Student: The target is the fatty acid-binding DegV-like protein from Mycoplasmatota.

Its sequence is: MKKLGIIIDSFACITQQQANELGYHLLPLQVEINDQLTKEETINNLKLLEDISVAQTTKTSLPNLGLIEETLTYCARTYEHTIFIGISEHLSSTPKYIDSFSQEHGNIHVIKNNLVGSQIKEAILLAQSVYEQTQDINKVKSALAKFISKCSTYILPATLDHMIKGGRLTGIKKLLLSTIKMVPLLKYEPEGTVSVAALKRTQKGALDKLVEKITDEVKGIKNASYEIICGIDKNINEKLEKITQNLNIINREITPAAIAIHTGPDAVCLTSMPNKEDI

The starting minibinder is: SLEEIKGVADLGVAAYDALEKNPGLKKRYKKLARKLQRENSYGDPANGEEFREIMRAAMADSLNAQMQYMIDLVASSPEYLKALTELMDLMQ

In silico complex, binder last:
């Protein structure tokens, strides 16, 4: 029985040590703080977020290209099939770069997704279980599509400044949102983009709307699971914990630096995912 | 222009606040907003006039010259009407 190859990036919220223990191949997104490249996997994410909060410049980029090519070459020769689940193609060229390399091999599969944190880990467990039972990559892809369609991710960023500067917002909406003094709620959309899902006058209103929207989206799912991904602002973190205390929170993570550069080091995120029995 | 864009944003906030105080006009506004989105009819003068009537009624107590100008501009500009209704939808 052949094993499925697994490639992930920073969106999985997994350290290099954790990836090694799980048998996953980690391609960390690169992070520059004050023009210096940082080894995310060797530094506590909380410290990185504090450094980001006071930095004059921050930037993210693709994983190291040499590492990508080494990893893809190893996986192509070692596994009958390998999947990549990570940052969406609308947020990074990483998936496109992997897909173009894989055209010569045909056995590396880029999974289109809008997943983060434990949603990725649970997707991988599903993929591995289906592959173990069927040895059929197309059944893996079908199961993943069902799982992904039942996941939701909402983000309450510290500000829109990073998204505005990074070109994530365009058109008249960019100008309107840059002038309005309201608290935005963001959604990681099914197509892999990030959109403004609501505007509220207060942080409390935005948190209430976040919980309203995500709990509404799980109404067709038995025993939905949730994950908190948070940053360095103690006050908003405590508020999120309080309003989610009756939800089935299966995990808590610190925002990866590669994400926090765009959403802000104070940003909080709540995700939902189905139980595997609902697939 | 940037000044016009800022005016549209200010109108959206003021309109949202005013409609929250008037459930009948809020319902009338939502009907218009859904029609505009469904039909992509932001350029139809009848819809612009309906928008103008709703806003003037909702903000009658606070209407000043700048706000009246912005209502008229948005009512006659498909691009601004679309942007404003999308902004107000996010405030829901």
């Amino acid at each position: 029985m052949k094993k499925l190859g697994i490639i992930i990036d920073s969106f999985a919220c997994i350290t290099q040590q954790q990836a090694n223990e799980l048998g996953y191949h980690l391609l960390p997104l690169q992070v520059e703080i004050n023009d210096q490249l940082t080894k995310e996997e060797t530094i506590n994410n909380l410290k990185l977020l504090e450094d980001i909060s006071v930095a004059q410049t921050t930037k993210t980029s693709l994983p190291n290209l040499g590492l990508i090519e080494e990893t893809l070459t190893y996986c192509a020769r070692t596994y009958e099939h390998t999947i990549f689940i990570g940052i969406s193609e609308h947020l990074s060229s990483t998936p496109k770069y992997i897909d173009s390399f894989s055209q010569e091999h045909g056995n590396i599969h880029v999974i289109k997704n809008n997943l983060v944190g434990s949603q990725i880990k649970e997707a991988i467990l599903l993929a591995q279980s289906v592959y173990e039972q069927t040895q059929d990559i197309n059944k893996v892809k079908s199961a993943l599509a069902k799982f992904i369609s039942k996941c939701s991710t909402y983000i309450l960023p510290a500000t829109l400044d990073h998204m505005i500067k990074g070109g994530r917002l365009t058109g008249i909406k960019k100008l309107l949102l840059s002038t309005i003094k309201m608290v935005p709620l963001l959604k990681y959309e099914p197509e892999g983009t990030v959109s403004v899902a609501a505007l509220k006058r207060t942080q409390k209103g935005a948190l209430d709307k976040l919980v309203e929207k995500i709990t509404d989206e799980v109404k067709g799912i038995k025993n939905a699971s949730y994950e908190i991904i948070c940053g360095i602002d103690k006050n908003i973190n405590e508020k999120l914990e309080k309003i989610t205390q009756n939800l089935n929170i299966i995990n808590r993570e610190i925002t990866p630096a590669a994400i926090a550069i765009h959403t802000g080091p104070d940003a909080v995120c709540l995700t939902s995912m189905p139980n595997k029995e609902d697939i | 222009s940037l000044e016009e864009i800022k005016g549209v944003a200010d109108l959206g906030v003021a309109a949202y606040d005013a409609l929250e105080k008037n459930p009948g006009l809020k319902k009338r506004y939502k009907k218009l907003a859904r029609k505009l989105q469904r039909e992509n009819s932001y350029g139809d003068p009848a819809n612009g006039e309906e928008f103008r009537e709703i806003m003037r009624a909702a903000m009658a107590d606070s209407l000043n010259a700048q706000m009246q100008y912005m209502i008229d501009l948005v009512a006659s500009s498909p691009e601004y009407l679309k942007a404003l209704t999308e902004l107000m939808d996010l405030m829901q």

Tutor: None of these binders has been made or tested, so every structure and outcome here is a prediction.

Student: The first variant has Asp17Glu, Met91Asp and Gln92Asp. Binder Asp17 forms a salt bridge with target Arg201, Met91 rests on target Met182, and Gln92 makes backbone hydrogen bonds with target Lys200 and Lys209. Is it expected to keep, gain or lose binding?

Tutor: Likely to lose a great deal. No reliable bound structure emerges. A charge replacing methionine against a hydrophobic surface may be costly, but the replacements cannot be judged separately.

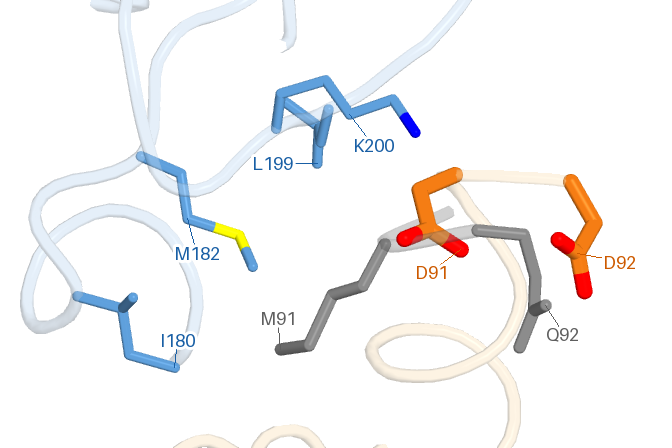
Met91Asp and Gln92Asp, with old side chains gray, new ones orange, and target Ile180, Met182, Leu199 and Lys200 blue. Here and below, any dashes link polar atoms that lie close in one sampled model; the description keeps to bonds found in a majority of the models.

Student: Next come Glu79Ile, Ala83Tyr, Leu90Ile and Gln92Asn. Glu79 touches target Ile172, Ala83 grazes target Ile172 and Leu176, and Leu90 lies along the target strand from Val196 to Leu199, with a backbone hydrogen bond to the latter. Does this variant outperform the start?

Tutor: No, it is predicted to underperform, and its placement is uncertain. Perhaps isoleucine's early branch fits the strand poorly, or tyrosine crowds the interface. The start remains the working design.

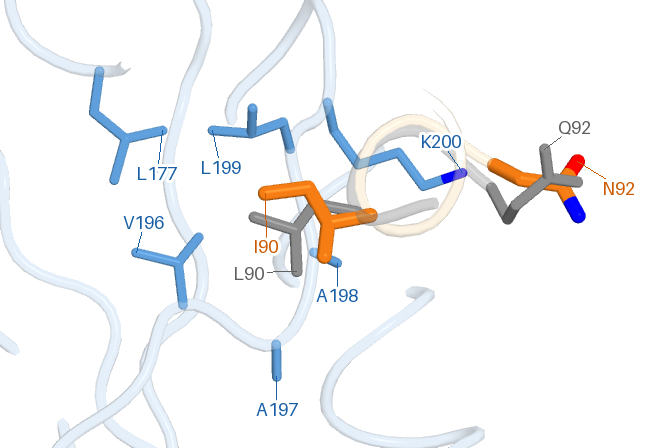
Leu90Ile and Gln92Asn beside target Leu177 and the stretch from Val196 to Lys200.

Student: Gly7Leu, Pro45Glu and Met70Phe replace binder residues with no lasting target contact. Is this a weaker or stronger partner?

Tutor: Apparently neither, as modelled. The new side chains also stay off the target, which may be why. Binder Tyr80 and Ala83 gain contact with target Ile172 and Lys173 respectively, but the replacements are not kept.

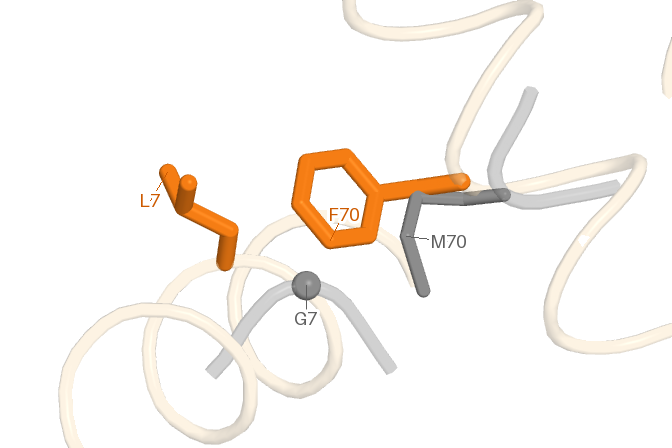
Gly7Leu and Met70Phe, with no target residue near enough to show.

Student: Binder Glu86 forms a salt bridge with target Lys173, just before the tail that holds the target strand and Met182. Would Glu86Val, Leu90Phe, Met91Val and Gln92Arg be a gain or a loss?

Tutor: A large predicted loss, with no dependable binding arrangement. Valine cannot form that bridge, phenylalanine may be too bulky for the strand, and arginine brings positive charge near target lysines. Any of these could contribute.

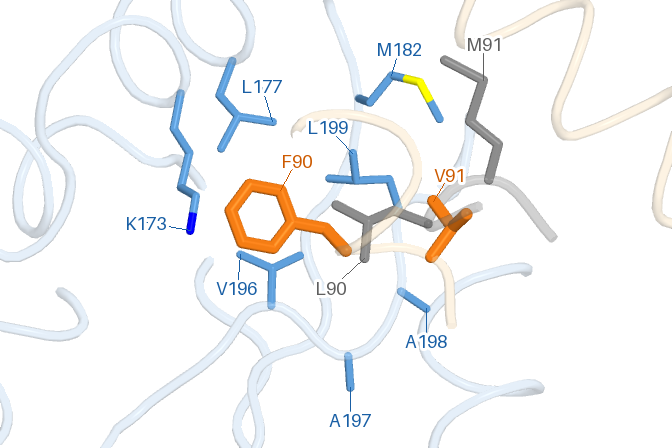
Leu90Phe and Met91Val near target Lys173, Leu177, Met182 and Val196 through Leu199.

Student: In the binder's first helix, Leu2 contacts target Leu175, Ala9 brushes target Leu176 and Thr179, and Asp17 pairs with target Arg201. Do Leu2Gln, Ala9Gly and Asp17Ala make it stickier?

Tutor: No, less sticky in the prediction. Gln2 lets go, Gly9 only skims the surface, and Ala17 loses the salt bridge. Those losses probably matter, and glycine may also loosen the helix.

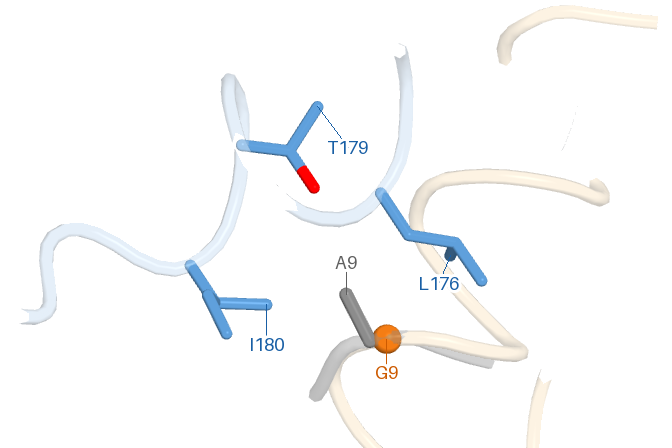
Ala9Gly facing target Leu176, Thr179 and Ile180.

Student: Neither binder Gly12 nor Lys30 touches the target consistently. Should Gly12Met with Lys30Arg keep, gain or lose binding?

Tutor: It is expected to gain, and this becomes the working design. Met12 reaches target Ile180, while Arg30 stays clear. Nearby contacts shift: Ala9 settles on target Thr179, and Leu87 trades target Ile180 for Lys173. Methionine covering hydrophobic surface that glycine cannot reach is the likelier cause, though the replacements come together.

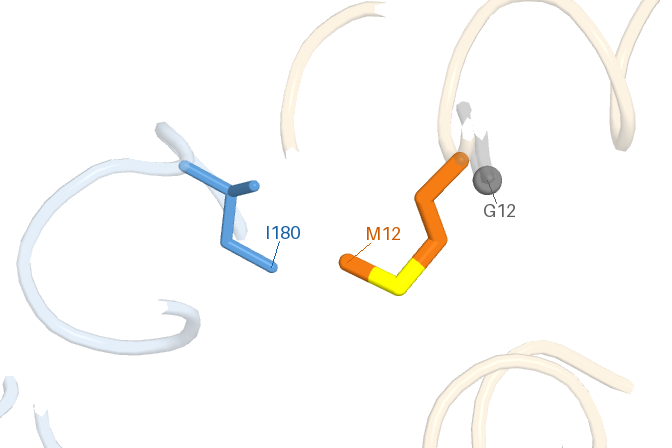
Gly12Met next to target Ile180.

Student: Now Ile5Val, Pro23Glu, Arg30Lys and Ala60Lys. Only Ile5 meets the target, at Leu175 and Leu176. Is it correct to say this outperforms the working design?

Tutor: No, predicted performance is on par, so nothing is carried forward. Val5 reaches both leucines and the other three remain out of contact, suggesting that a smaller hydrophobic residue suffices at position 5.

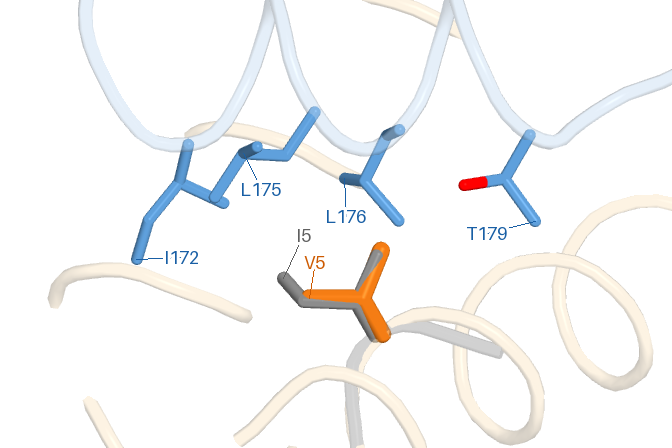
Ile5Val with target Ile172, Leu175, Leu176 and Thr179.

Student: With Ile5 on those leucines and Ala9 on target Thr179, do Ile5Tyr and Ala9Val give a weaker or stronger partner?

Tutor: Weaker, the prediction suggests. Tyr5 still meets both leucines, and Val9 lies against target Leu176 and Ile180 instead of Thr179. Met91 leaves target Leu199, although the tail gains backbone hydrogen bonds. The added bulk may change how the helix sits.

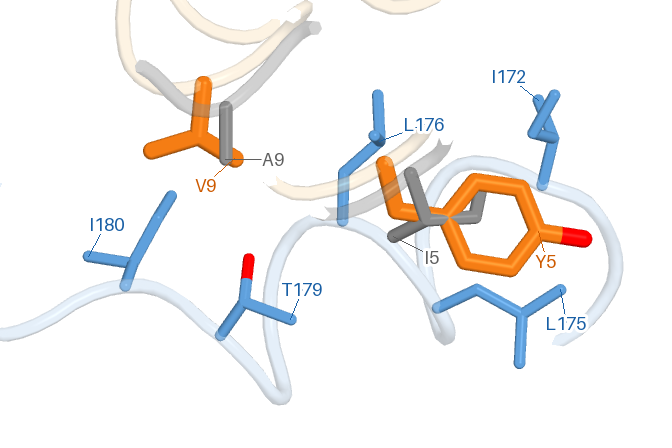
Ile5Tyr and Ala9Val opposite target Ile172, Leu175, Leu176, Thr179 and Ile180.

Student: Binder Leu87 contacts target Lys173, Leu176, Leu177 and Leu199. Tyr16 grazes target Arg201, Asn22 has no stable contact, and Ile5 is as before. Would Ile5Val, Tyr16His, Asn22Asp and Leu87Ile be a gain or a loss?

Tutor: A computed gain, and all four enter the working design. Ile87 keeps those partners except Leu199, and Met91 picks up target Ile180. Contacts at the other three positions are unchanged, so isoleucine's shape may improve the fit, but its effect is not isolated.

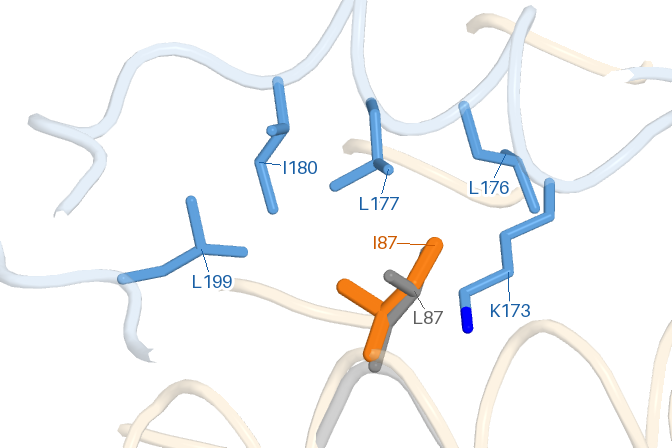
Leu87Ile among target Lys173, Leu176, Leu177, Ile180 and Leu199.

Student: Val8 rests on target Leu176, Ala9 on target Thr179, and Ile87 on target Lys173, Leu176 and Leu177. Do Val8Ile, Ala9Val and Ile87Leu make the binder stickier?

Tutor: No, it is modelled as less sticky. All three keep their partners, and Val9 adds target Leu176 and Ile180, yet binder Val13 and Met91 both lose Ile180. Both variants with Ala9Val fare worse, hinting that valine displaces its neighbours, though reverting position 87 could also matter.

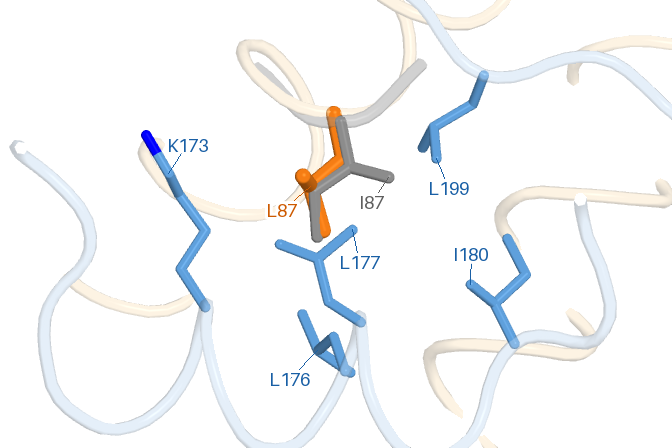
Ile87Leu among target Lys173, Leu176, Leu177, Ile180 and Leu199.

Student: Binder Val8 and Met12 share target Leu176, and Met12 also covers target Ile180. Is Val8Trp with Met12Ile expected to keep, gain or lose binding?

Tutor: Likely to lose it by a wide margin. Ile12 touches the same pair and Trp8 adds target Ile172, but binder Val5, Val13 and Ala83 lose target Leu176, Ile180 and Lys173 respectively. The large ring may wedge the surfaces apart, or isoleucine may lack methionine's flexible reach.

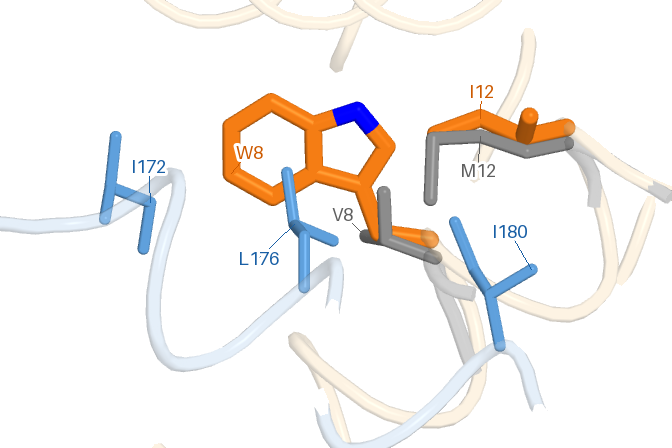
Met12Ile and Val8Trp beside target Ile172, Leu176 and Ile180.

Student: Consider Met12Gln, Arg30Lys and Thr85Val. Of the old residues, only Met12 engages the target, at Leu176 and Ile180. A weaker or stronger partner?

Tutor: Much weaker, by prediction. Gln12 hardly reaches either residue, and Lys30 and Val85 stay off the target. Glutamine is about methionine's size but polar, so lost hydrophobic packing is the probable cause, especially as Arg30Lys also appears in a neutral variant.

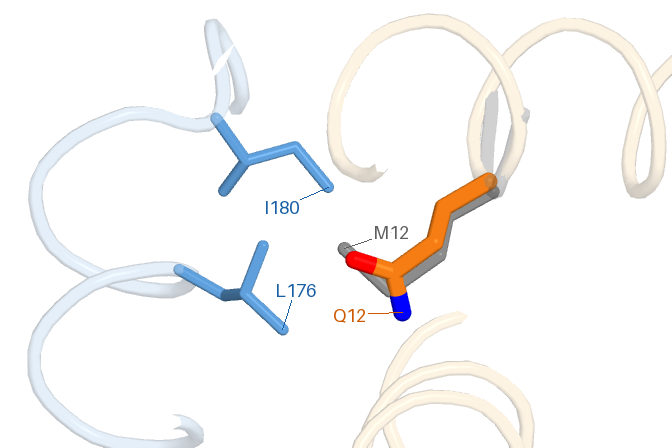
Met12Gln facing target Leu176 and Ile180.

Student: Leu36Ile, Tyr69Arg and Thr85Val all change binder residues without a persistent target contact. Does this variant outperform the working design?

Tutor: Yes, it is predicted to, and all three are kept. None engages the target directly. Elsewhere, binder Lys6, Ala9 and Val13 gain target Thr179, Ile180 and Met182 respectively, while Met91 loses Ile180. The helices may settle differently, but the contacts do not reveal why.

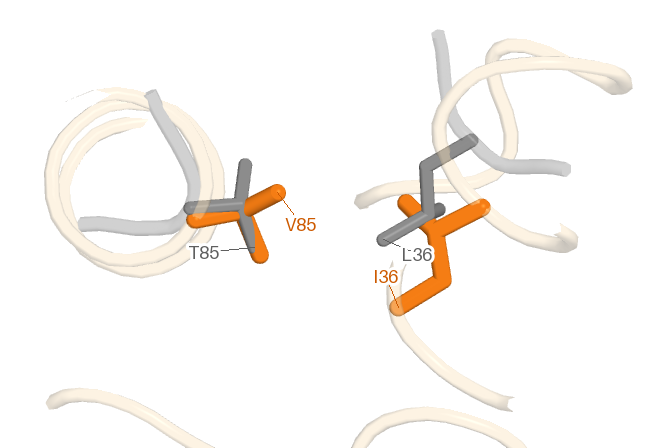
Leu36Ile and Thr85Val, with no target residue close enough to draw.

Student: Val13 now touches target Ile180 and Met182, Asp17 pairs with target Arg201, and Ile87 holds target Lys173, Leu176 and Leu177. Do Val13Met, Asp17Ser and Ile87Phe make the binder stickier?

Tutor: No, far less sticky as computed. Met13 keeps both partners, but Ser17 offers a hydrogen bond in place of the salt bridge, Phe87 moves to target Ile180 and Leu199, and Lys6 loses target Thr179. The missing charge pair and the displaced packing at 87 are both plausible causes.

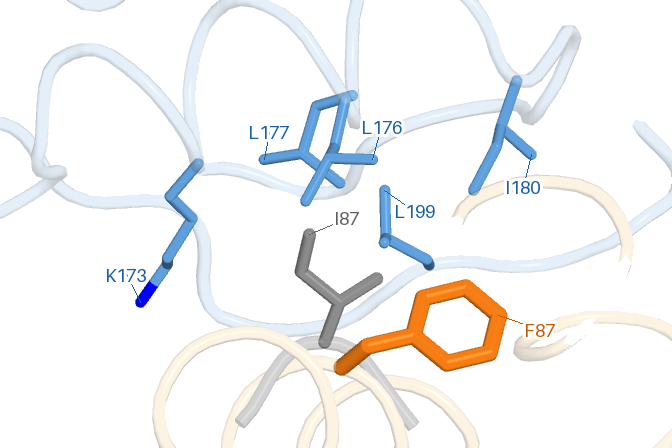
Ile87Phe with target Lys173, Leu176, Leu177, Ile180 and Leu199.

Student: Which design is best overall?

Tutor: The one carrying Ile5Val, Gly12Met, Tyr16His, Asn22Asp, Lys30Arg, Leu36Ile, Tyr69Arg, Thr85Val and Leu87Ile. It is predicted to bind far better than the start, with a confidently modelled interface.

Its sequence is: SLEEVKGVADLMVAAHDALEKDPGLKKRYRKLARKIQRENSYGDPANGEEFREIMRAAMADSLNAQMQRMIDLVASSPEYLKALVEIMDLMQ

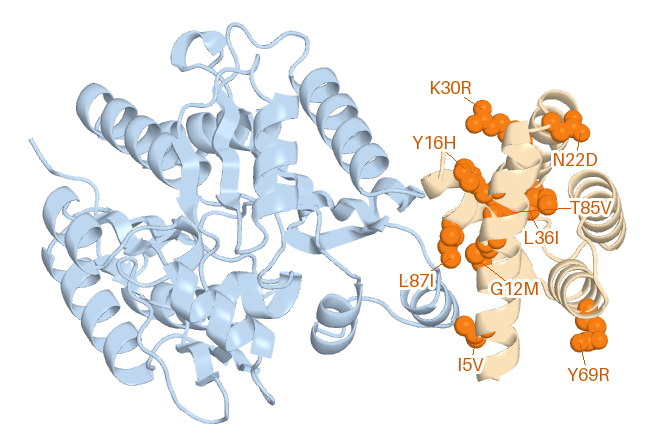
The final complex, with the target pale blue, the binder pale orange, and side chains that differ from the start as orange spheres.

Student: What does this target want from a binder?

Tutor: The predictions favor closely fitted hydrophobic side chains over target Leu175, Leu176, Ile180 and Met182. In the binder's first helix, that means valine or isoleucine at 5, valine at 8 and 13, alanine at 9 and flexible methionine at 12. In the last helix, they favor Ile87 against the target helix, with Leu90 and Met91 packing on the target strand and the tail forming backbone hydrogen bonds. Acidic Asp17 and Glu86 complement target Arg201 and Lys173.

They disfavor variants with a polar residue at 12, aromatic bulk at 5, 8, 87 or 90, valine at 9, a charged tail or broken salt bridges. Because the replacements come in groups, each warning is an inference. A larger side chain can touch more of the target while its neighbours lose their hold, so the fit of the whole surface appears to matter most.